# Substitutions in an antibody Fv modelled against a Runella protein

The target is the polymerase beta nucleotidyltransferase domain-containing protein from Runella, possibly a single domain of it.

Target sequence: MQSLTTIIQYLENSLFFQTYNLEKIGIFGSVAREEDANDLDLLIDGDPSDFKKWIQFKEKIEADLAIKVDIMFEKYADPIILYRAKKDLIYATRH

Starting Fv, with each chain numbered sequentially: VH: QVQLQESGPGLVKPSETLSLTCTVSGYSISGSDYWGWIRQPPGKGLEWIGSIIATRIRIYNPSLKTRVTISVDTSKNQFSLKLSSVTAADTAVYYCARGLIYDSESDGESRVALDIWGQGTMVTVSS VL: QSALTQPPSASGSPGQSVTISCTGTSSDVKYFKGVSWYQQHPGKAPKLMIYEVSKRPSGVPDRFSGSKSGNTASLTVSGLQAEDEADYYCSSLLGGALEVFGGGTKLTVL

All structures and binding outcomes here are computed predictions, with no experimental measurement behind them.

## CDR-H2 and its neighbours

In step 1, the heavy-chain R58T variant has a far weaker predicted hold on the target than the baseline (the best design so far). R58, in CDR-H2, forms a salt bridge with target D70 and a backbone hydrogen bond with target I71. Threonine is short and neutral, so it cannot replace the charge pair. The variant has no reliable docked structure and is set aside.

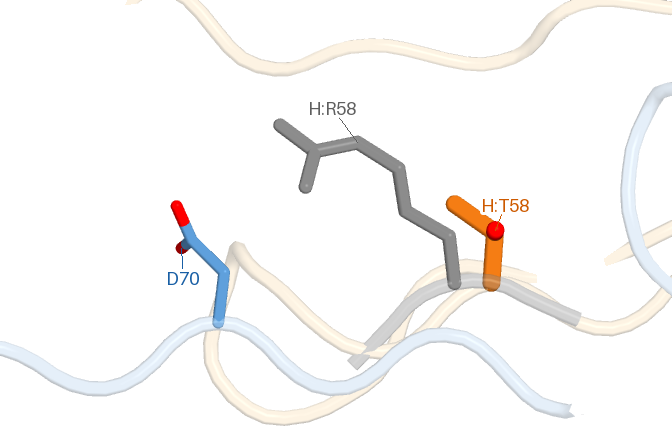
Heavy-chain R58T beside target D70, with the old side chain in gray, the new one in orange and the target in blue. Here and below, any dashes link polar atoms that lie close in one sampled model; the text follows the consensus of the predictions, so the two can differ.

Step 2 combines heavy-chain R58T and V112P with light-chain L98Y; relative to the baseline, predicted binding deteriorates sharply. Heavy-chain V112, in CDR-H3, rests against target F51, while light-chain L98, in CDR-L3, has no stable contact. The variant cannot be placed with confidence, and since R58T does as much alone, little is learned about its companions.

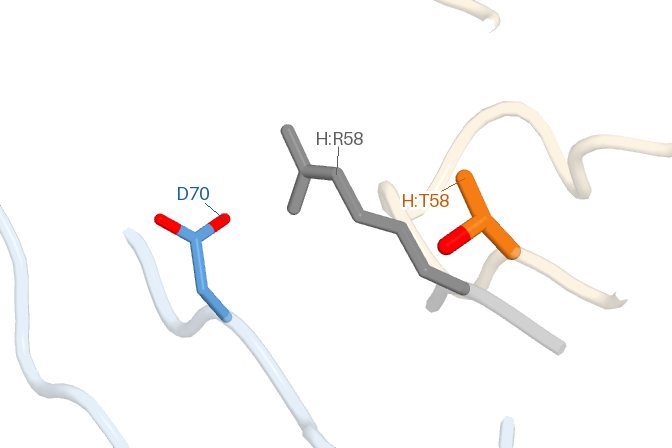
Heavy-chain R58T near target D70.

In step 3, heavy-chain I53L and R58T with light-chain Y31N may render the Fv more potent at binding, by prediction. Heavy-chain L53, in CDR-H2, keeps the isoleucine's hydrophobic contacts with target F51 and I55. Heavy-chain T58 gives up the salt bridge and only grazes target I71 and Y76. Light-chain position 31, in CDR-L1, has no stable contact either way.

Nearby, heavy-chain A54 gains contact with target K58, while heavy-chain S32 loses its hydrogen bond to target E59. The D70 salt bridge from position 58 thus appears dispensable in this context, though no single substitution can be credited. All three enter the baseline.

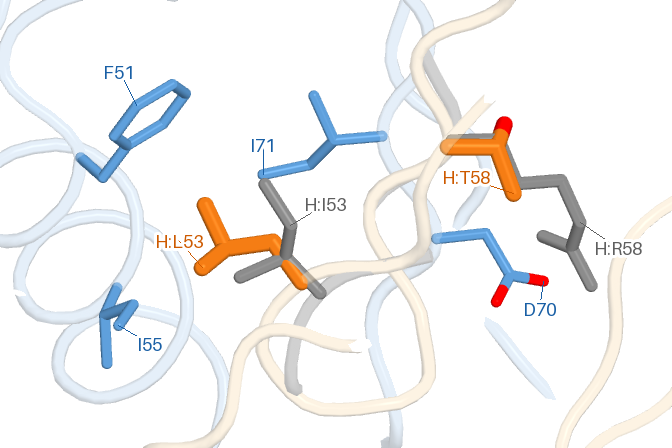
Heavy-chain R58T and I53L with target F51, I55, D70 and I71.

Step 4, heavy-chain I59F, gives a large loss in predicted affinity. I59, in CDR-H2, sits among target P48, F51 and Y76, where a compact aliphatic side chain can meet the surrounding rings. Phenylalanine is also hydrophobic but is larger and more rigid, and probably does not fit. No dependable complex emerges, and isoleucine stays.

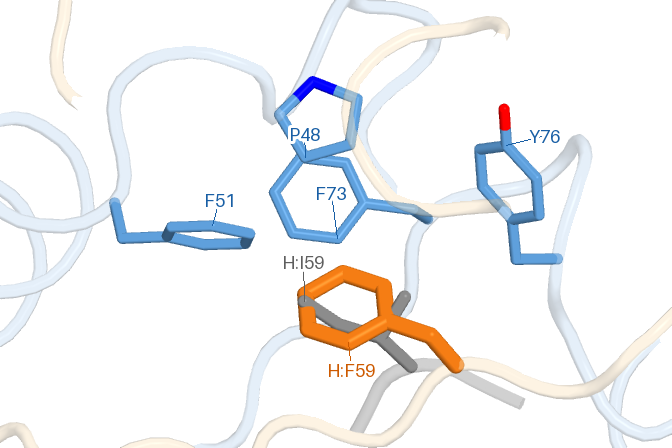
Heavy-chain I59F among target P48, F51, F73 and Y76.

With heavy-chain I59F and V112P and light-chain L98Y in step 5, the modelled hold is far weaker. All three positions adjoin the same ring-rich patch: heavy-chain I59 and V112 share target F51, and light-chain L98 now brushes target Y76. The binding mode is uncertain, as with I59F alone, so the other substitutions show no sign of compensating.

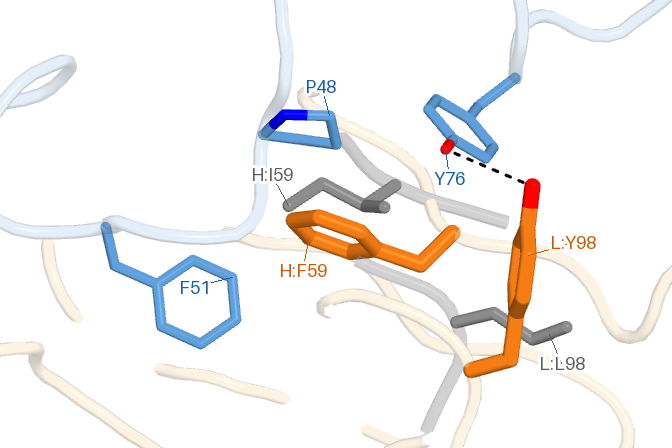
Heavy-chain I59F and light-chain L98Y with target P48, F51 and Y76.

Step 6 introduces heavy-chain I57L and E109N with light-chain A97V; predicted binding deteriorates greatly. In the baseline, heavy-chain I57 (CDR-H2) nestles against target W54, K58, I71 and F73, heavy-chain E109 (CDR-H3) lies against target D50, and light-chain A97 (CDR-L3) meets target P48. Altered branching at 57 or added bulk at 97 could spoil a close fit, and removing an acid beside D50 does not offset whatever is lost. Without a trustworthy structure, the cause remains unassigned.

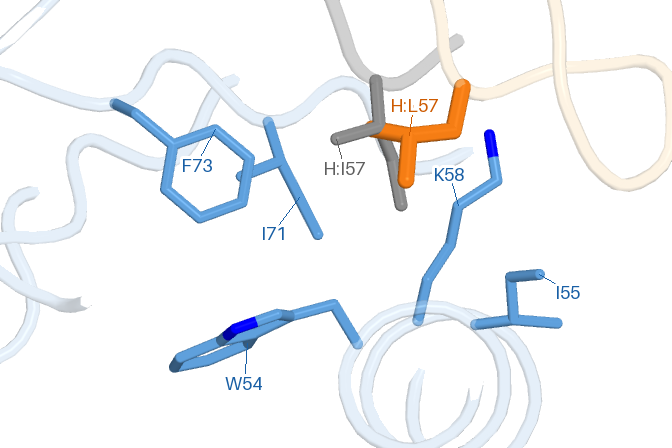
Heavy-chain I57L with target W54, I55, K58, I71 and F73.

## The light-chain loops and the patch around target F51

In step 7, light-chain L98S is predicted to make the Fv a more potent binder. Leucine and serine both make only glancing contact with target Y76, so the contacts do not explain the gain. A small polar residue may simply suit this marginal position, where a hydrophobic one finds little to cover. The substitution joins the baseline.

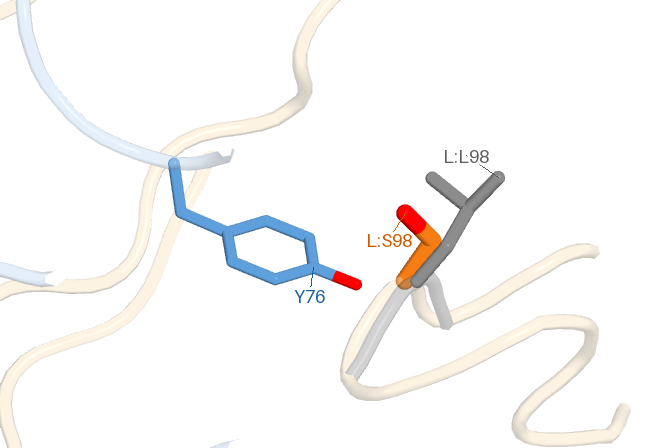
Light-chain L98S beside target Y76.

Step 8 tests heavy-chain V112P alone and yields a large drop in computed affinity. Proline still touches target F51, as valine does, but CDR-H2 loosens: heavy-chain R56 loses its contact with target V69 and its backbone hydrogen bond to target I71, and heavy-chain I59 parts from target Y76. Proline restricts the backbone and lacks an amide hydrogen, so it may reshape CDR-H3 and shift how the Fv sits. Valine is retained.

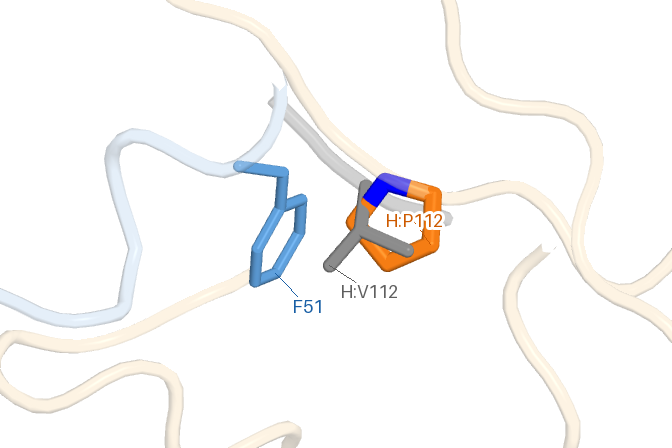
Heavy-chain V112P against target F51.

In step 9, heavy-chain I59F on the updated baseline again leaves the predicted hold far weaker. The isoleucine's contacts with target P48, F51 and Y76 give way to an unresolved binding mode. Shortening light-chain residue 98 apparently does nothing to accommodate the ring.

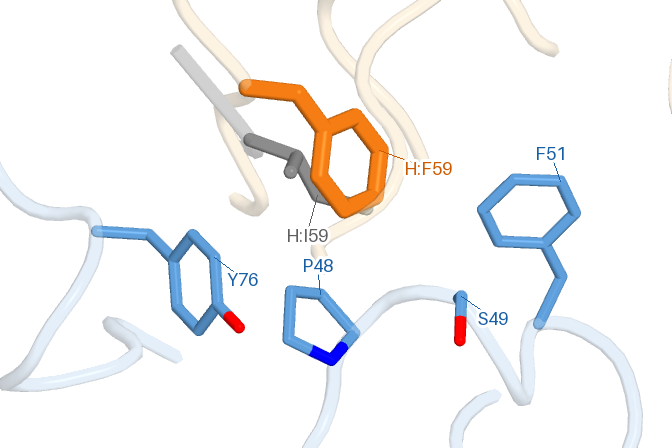
Heavy-chain I59F with target P48, S49, F51 and Y76.

Step 10 introduces light-chain G34D; predicted binding persists essentially unchanged. Neither glycine nor aspartate at this CDR-L1 position contacts the target consistently, which probably explains why the added charge is tolerated. Heavy-chain S110 picks up a hydrogen bond between its backbone and that of target D50, without evident benefit. The substitution is not carried forward.

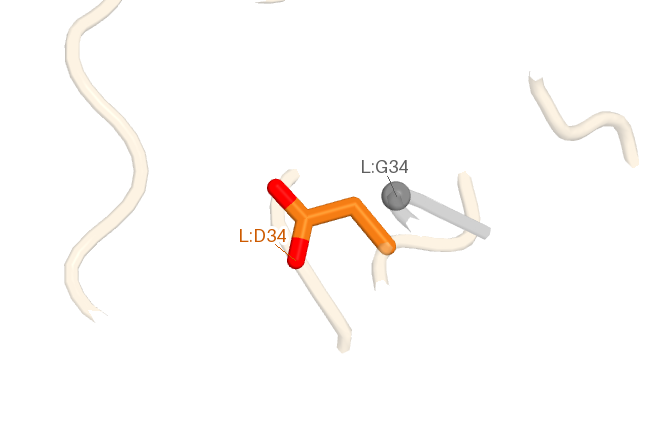
Light-chain G34D, with no target residue near enough to be drawn.

In step 11, heavy-chain I59F and V112P with light-chain K30E are expected to render the Fv far less potent at binding. The charge reversal falls on a CDR-L1 residue with no lasting target contact, whereas both heavy-chain positions lean on target F51. No credible pose results. Each heavy-chain substitution is damaging alone, so the effect of K30E is hidden.

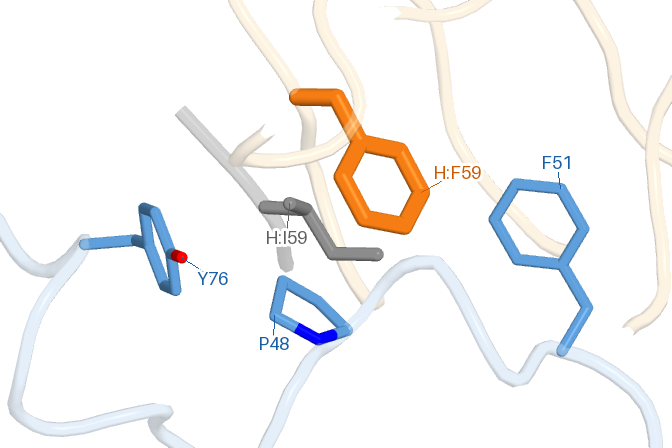
Heavy-chain I59F beside target P48, F51 and Y76.

Step 12, heavy-chain V112P with light-chain G34D and S98Y, brings a loss in predicted affinity. Heavy-chain P112 keeps contact with target F51, and light-chain D34 stays clear of the target. Light-chain Y98 now lies against target Y76, but the heavy-chain framework residue K65 loses its hydrogen bond to the target K75 backbone and its contacts with target Y76 and A77. The new aromatic contact may come at the lysine's expense. The loss is milder than with V112P alone, but the baseline stands.

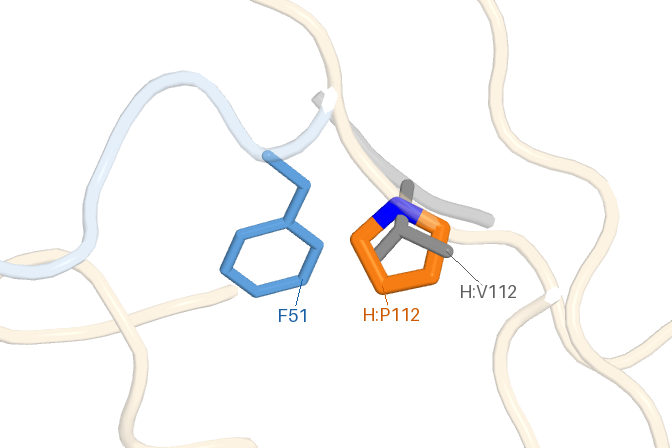
Heavy-chain V112P next to target F51.

In step 13, the variant with heavy-chain Y34F and I57F and light-chain L93I has a much weaker computed hold. Heavy-chain residue 34, in CDR-H1, stays against target F51 without its hydroxyl, while light-chain residue 93, in CDR-L3, slips from firm contact with F51 to skimming target S49 and F51. Heavy-chain F57 keeps only target F73, losing W54, K58 and I71.

Heavy-chain R56 also loses its backbone bond to target I71, and new hydrogen bonds from heavy-chain K65 to target Y76 and light-chain G96 to target D47 do not compensate. A ring at 57 may push CDR-H2 off the target strand, although that substitution is not isolated.

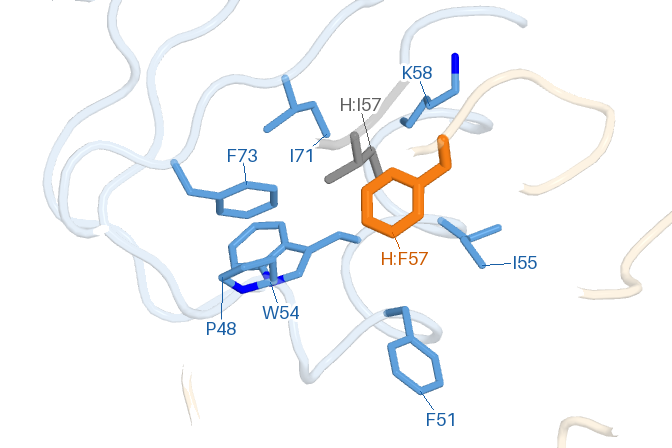
Heavy-chain I57F with target P48, F51, W54, I55, K58, I71 and F73.

Step 14 joins heavy-chain I59F and V112P to light-chain K33D; modelled binding deteriorates severely. Light-chain K33, in CDR-L1, has no regular partner on the target, and reversing its charge does not make up for altering the heavy-chain residues against target F51. As in every I59F variant so far, the Fv finds no well-defined placement.

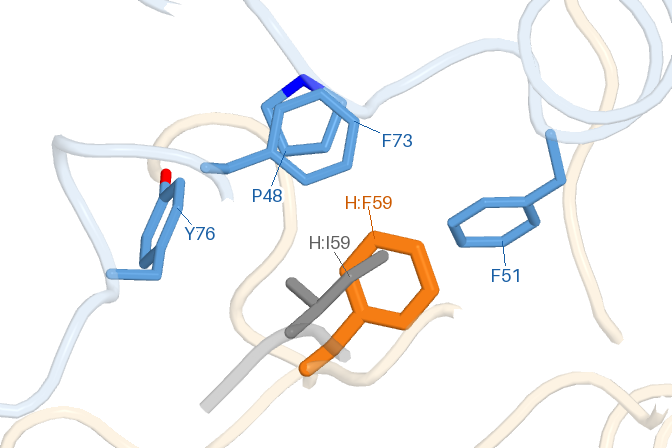
Heavy-chain I59F with target P48, F51, F73 and Y76.

## CDR-H3 and CDR-H2 along the target backbone

In step 15, heavy-chain S110H is predicted to make the Fv much less potent at binding. S110, in CDR-H3, hydrogen bonds to target D50 and to the backbone of target F51 and K52 at the start of a helix, a setting well suited to a small hydroxyl. Histidine keeps the bonds to D50 but loses those to F51 and K52. Heavy-chain I101 and D103 also part from target K52, breaking the D103 salt bridge. The larger ring probably holds the loop away from the helix, and serine stays.

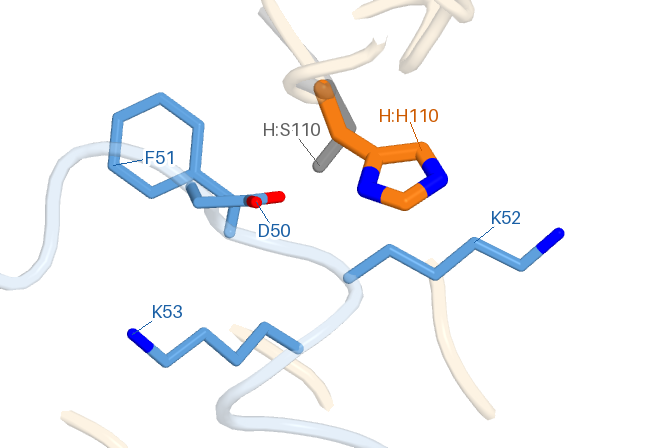
Heavy-chain S110H with target D50, F51, K52 and K53.

Step 16, heavy-chain R56W, Y60N and S110Y, shows a large loss in computed affinity. Heavy-chain R56 forms salt bridges with target D39 and D70, which tryptophan cannot reproduce. Heavy-chain Y60 bonds backbone to backbone with target Y76, which asparagine could in principle preserve, and tyrosine at 110 brings another ring to the serine site. With no convincing complex, these effects cannot be separated.

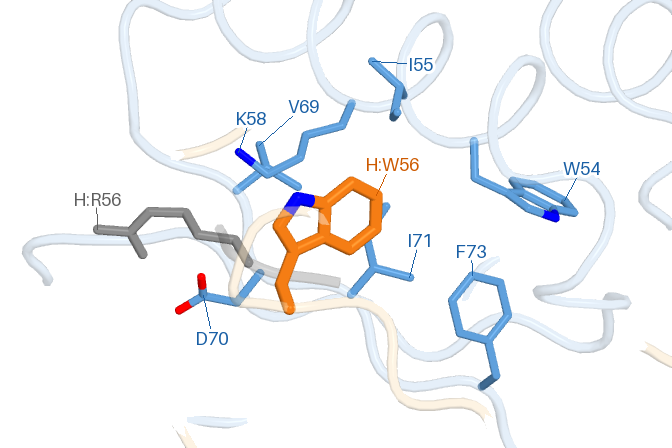
Heavy-chain R56W with target W54, I55, K58, V69, D70, I71 and F73.

In the heavy-chain T58G variant of step 17, the predicted hold is far weaker. In the current baseline T58 makes a backbone hydrogen bond with target I71, whereas glycine keeps no stable contact. Heavy-chain R56 also loses its bond to I71, and heavy-chain L53 leaves target I55. New contacts from heavy-chain S110 to target F51 and light-chain G96 to target D47 do not compensate. Glycine's flexibility probably unsettles the extended backbone that arginine or, in a suitable context, threonine supports.

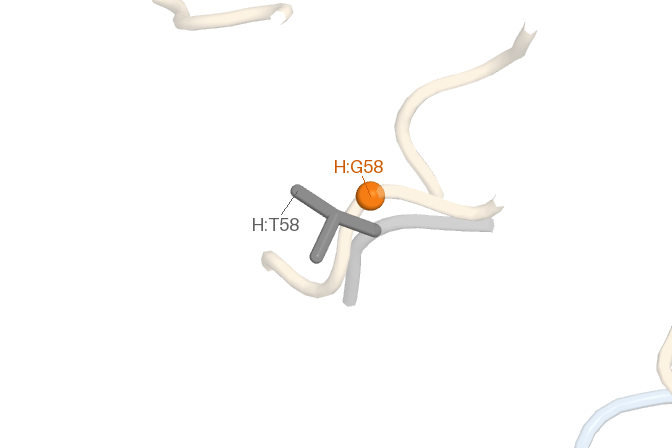
Heavy-chain T58G, with the old binder laid onto the new pose and no target residue close enough to be drawn.

Step 18 introduces heavy-chain I59W; relative to the baseline, predicted binding deteriorates steeply. Tryptophan is larger still than phenylalanine and likewise yields no reliable structure. The space that isoleucine fills among target P48, F51 and Y76 appears too tight for either ring, and the baseline is kept.

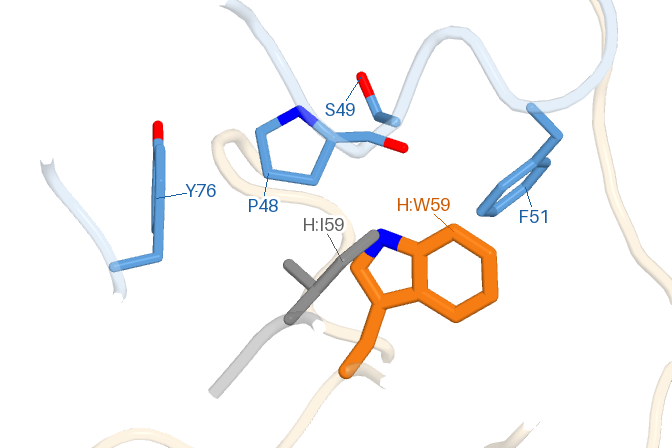
Heavy-chain I59W among target P48, S49, F51 and Y76.

## The interface as a whole

The best design is the baseline reached at step 7, carrying heavy-chain I53L and R58T and light-chain Y31N and L98S. Its predicted binding is far better than that of the starting Fv, with moderate confidence in the modelled interface.

Final sequence: VH: QVQLQESGPGLVKPSETLSLTCTVSGYSISGSDYWGWIRQPPGKGLEWIGSILATRITIYNPSLKTRVTISVDTSKNQFSLKLSSVTAADTAVYYCARGLIYDSESDGESRVALDIWGQGTMVTVSS VL: QSALTQPPSASGSPGQSVTISCTGTSSDVKNFKGVSWYQQHPGKAPKLMIYEVSKRPSGVPDRFSGSKSGNTASLTVSGLQAEDEADYYCSSLLGGASEVFGGGTKLTVL

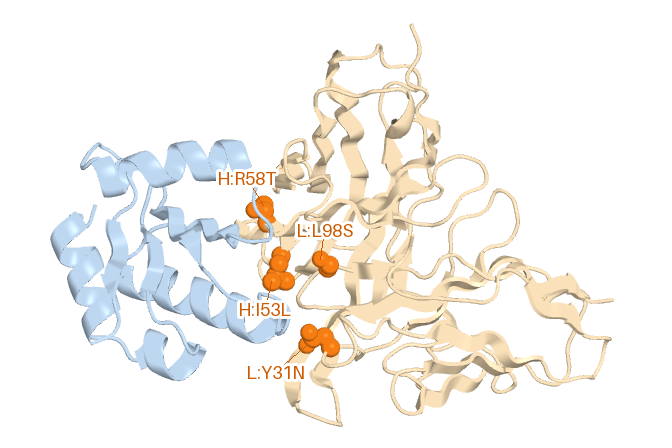
The final complex, with the target in pale blue, the Fv in pale orange and the side chains that differ from the start as orange spheres.

The predictions favor close hydrophobic cover of target F51, supplied by heavy-chain Y34, L53, I59, I101 and V112 and light-chain L93 and A97. Isoleucine is preferred at heavy-chain 59, between target P48, F51 and Y76. It also suits heavy-chain 57, against target W54, I71 and F73, though alternatives there appear only in combinations.

Around this core, the favored designs pair the CDR-H2 backbone with target I71 and Y76. They keep heavy-chain R56 facing target D39 and D70, a small hydroxyl at heavy-chain 110 for the start of the target helix, and acidic heavy-chain D103 opposite target K52. Heavy-chain K65 lies along target K75 to P79, and serine is preferred to leucine at light-chain 98. Threonine at heavy-chain 58 is favored only in the company of heavy-chain I53L and light-chain Y31N.

The models argue against aromatic rings at heavy-chain 59 and 110, and probably 57, as well as glycine at 58 and proline at 112. Adding negative charge to CDR-L1 shows no predicted benefit.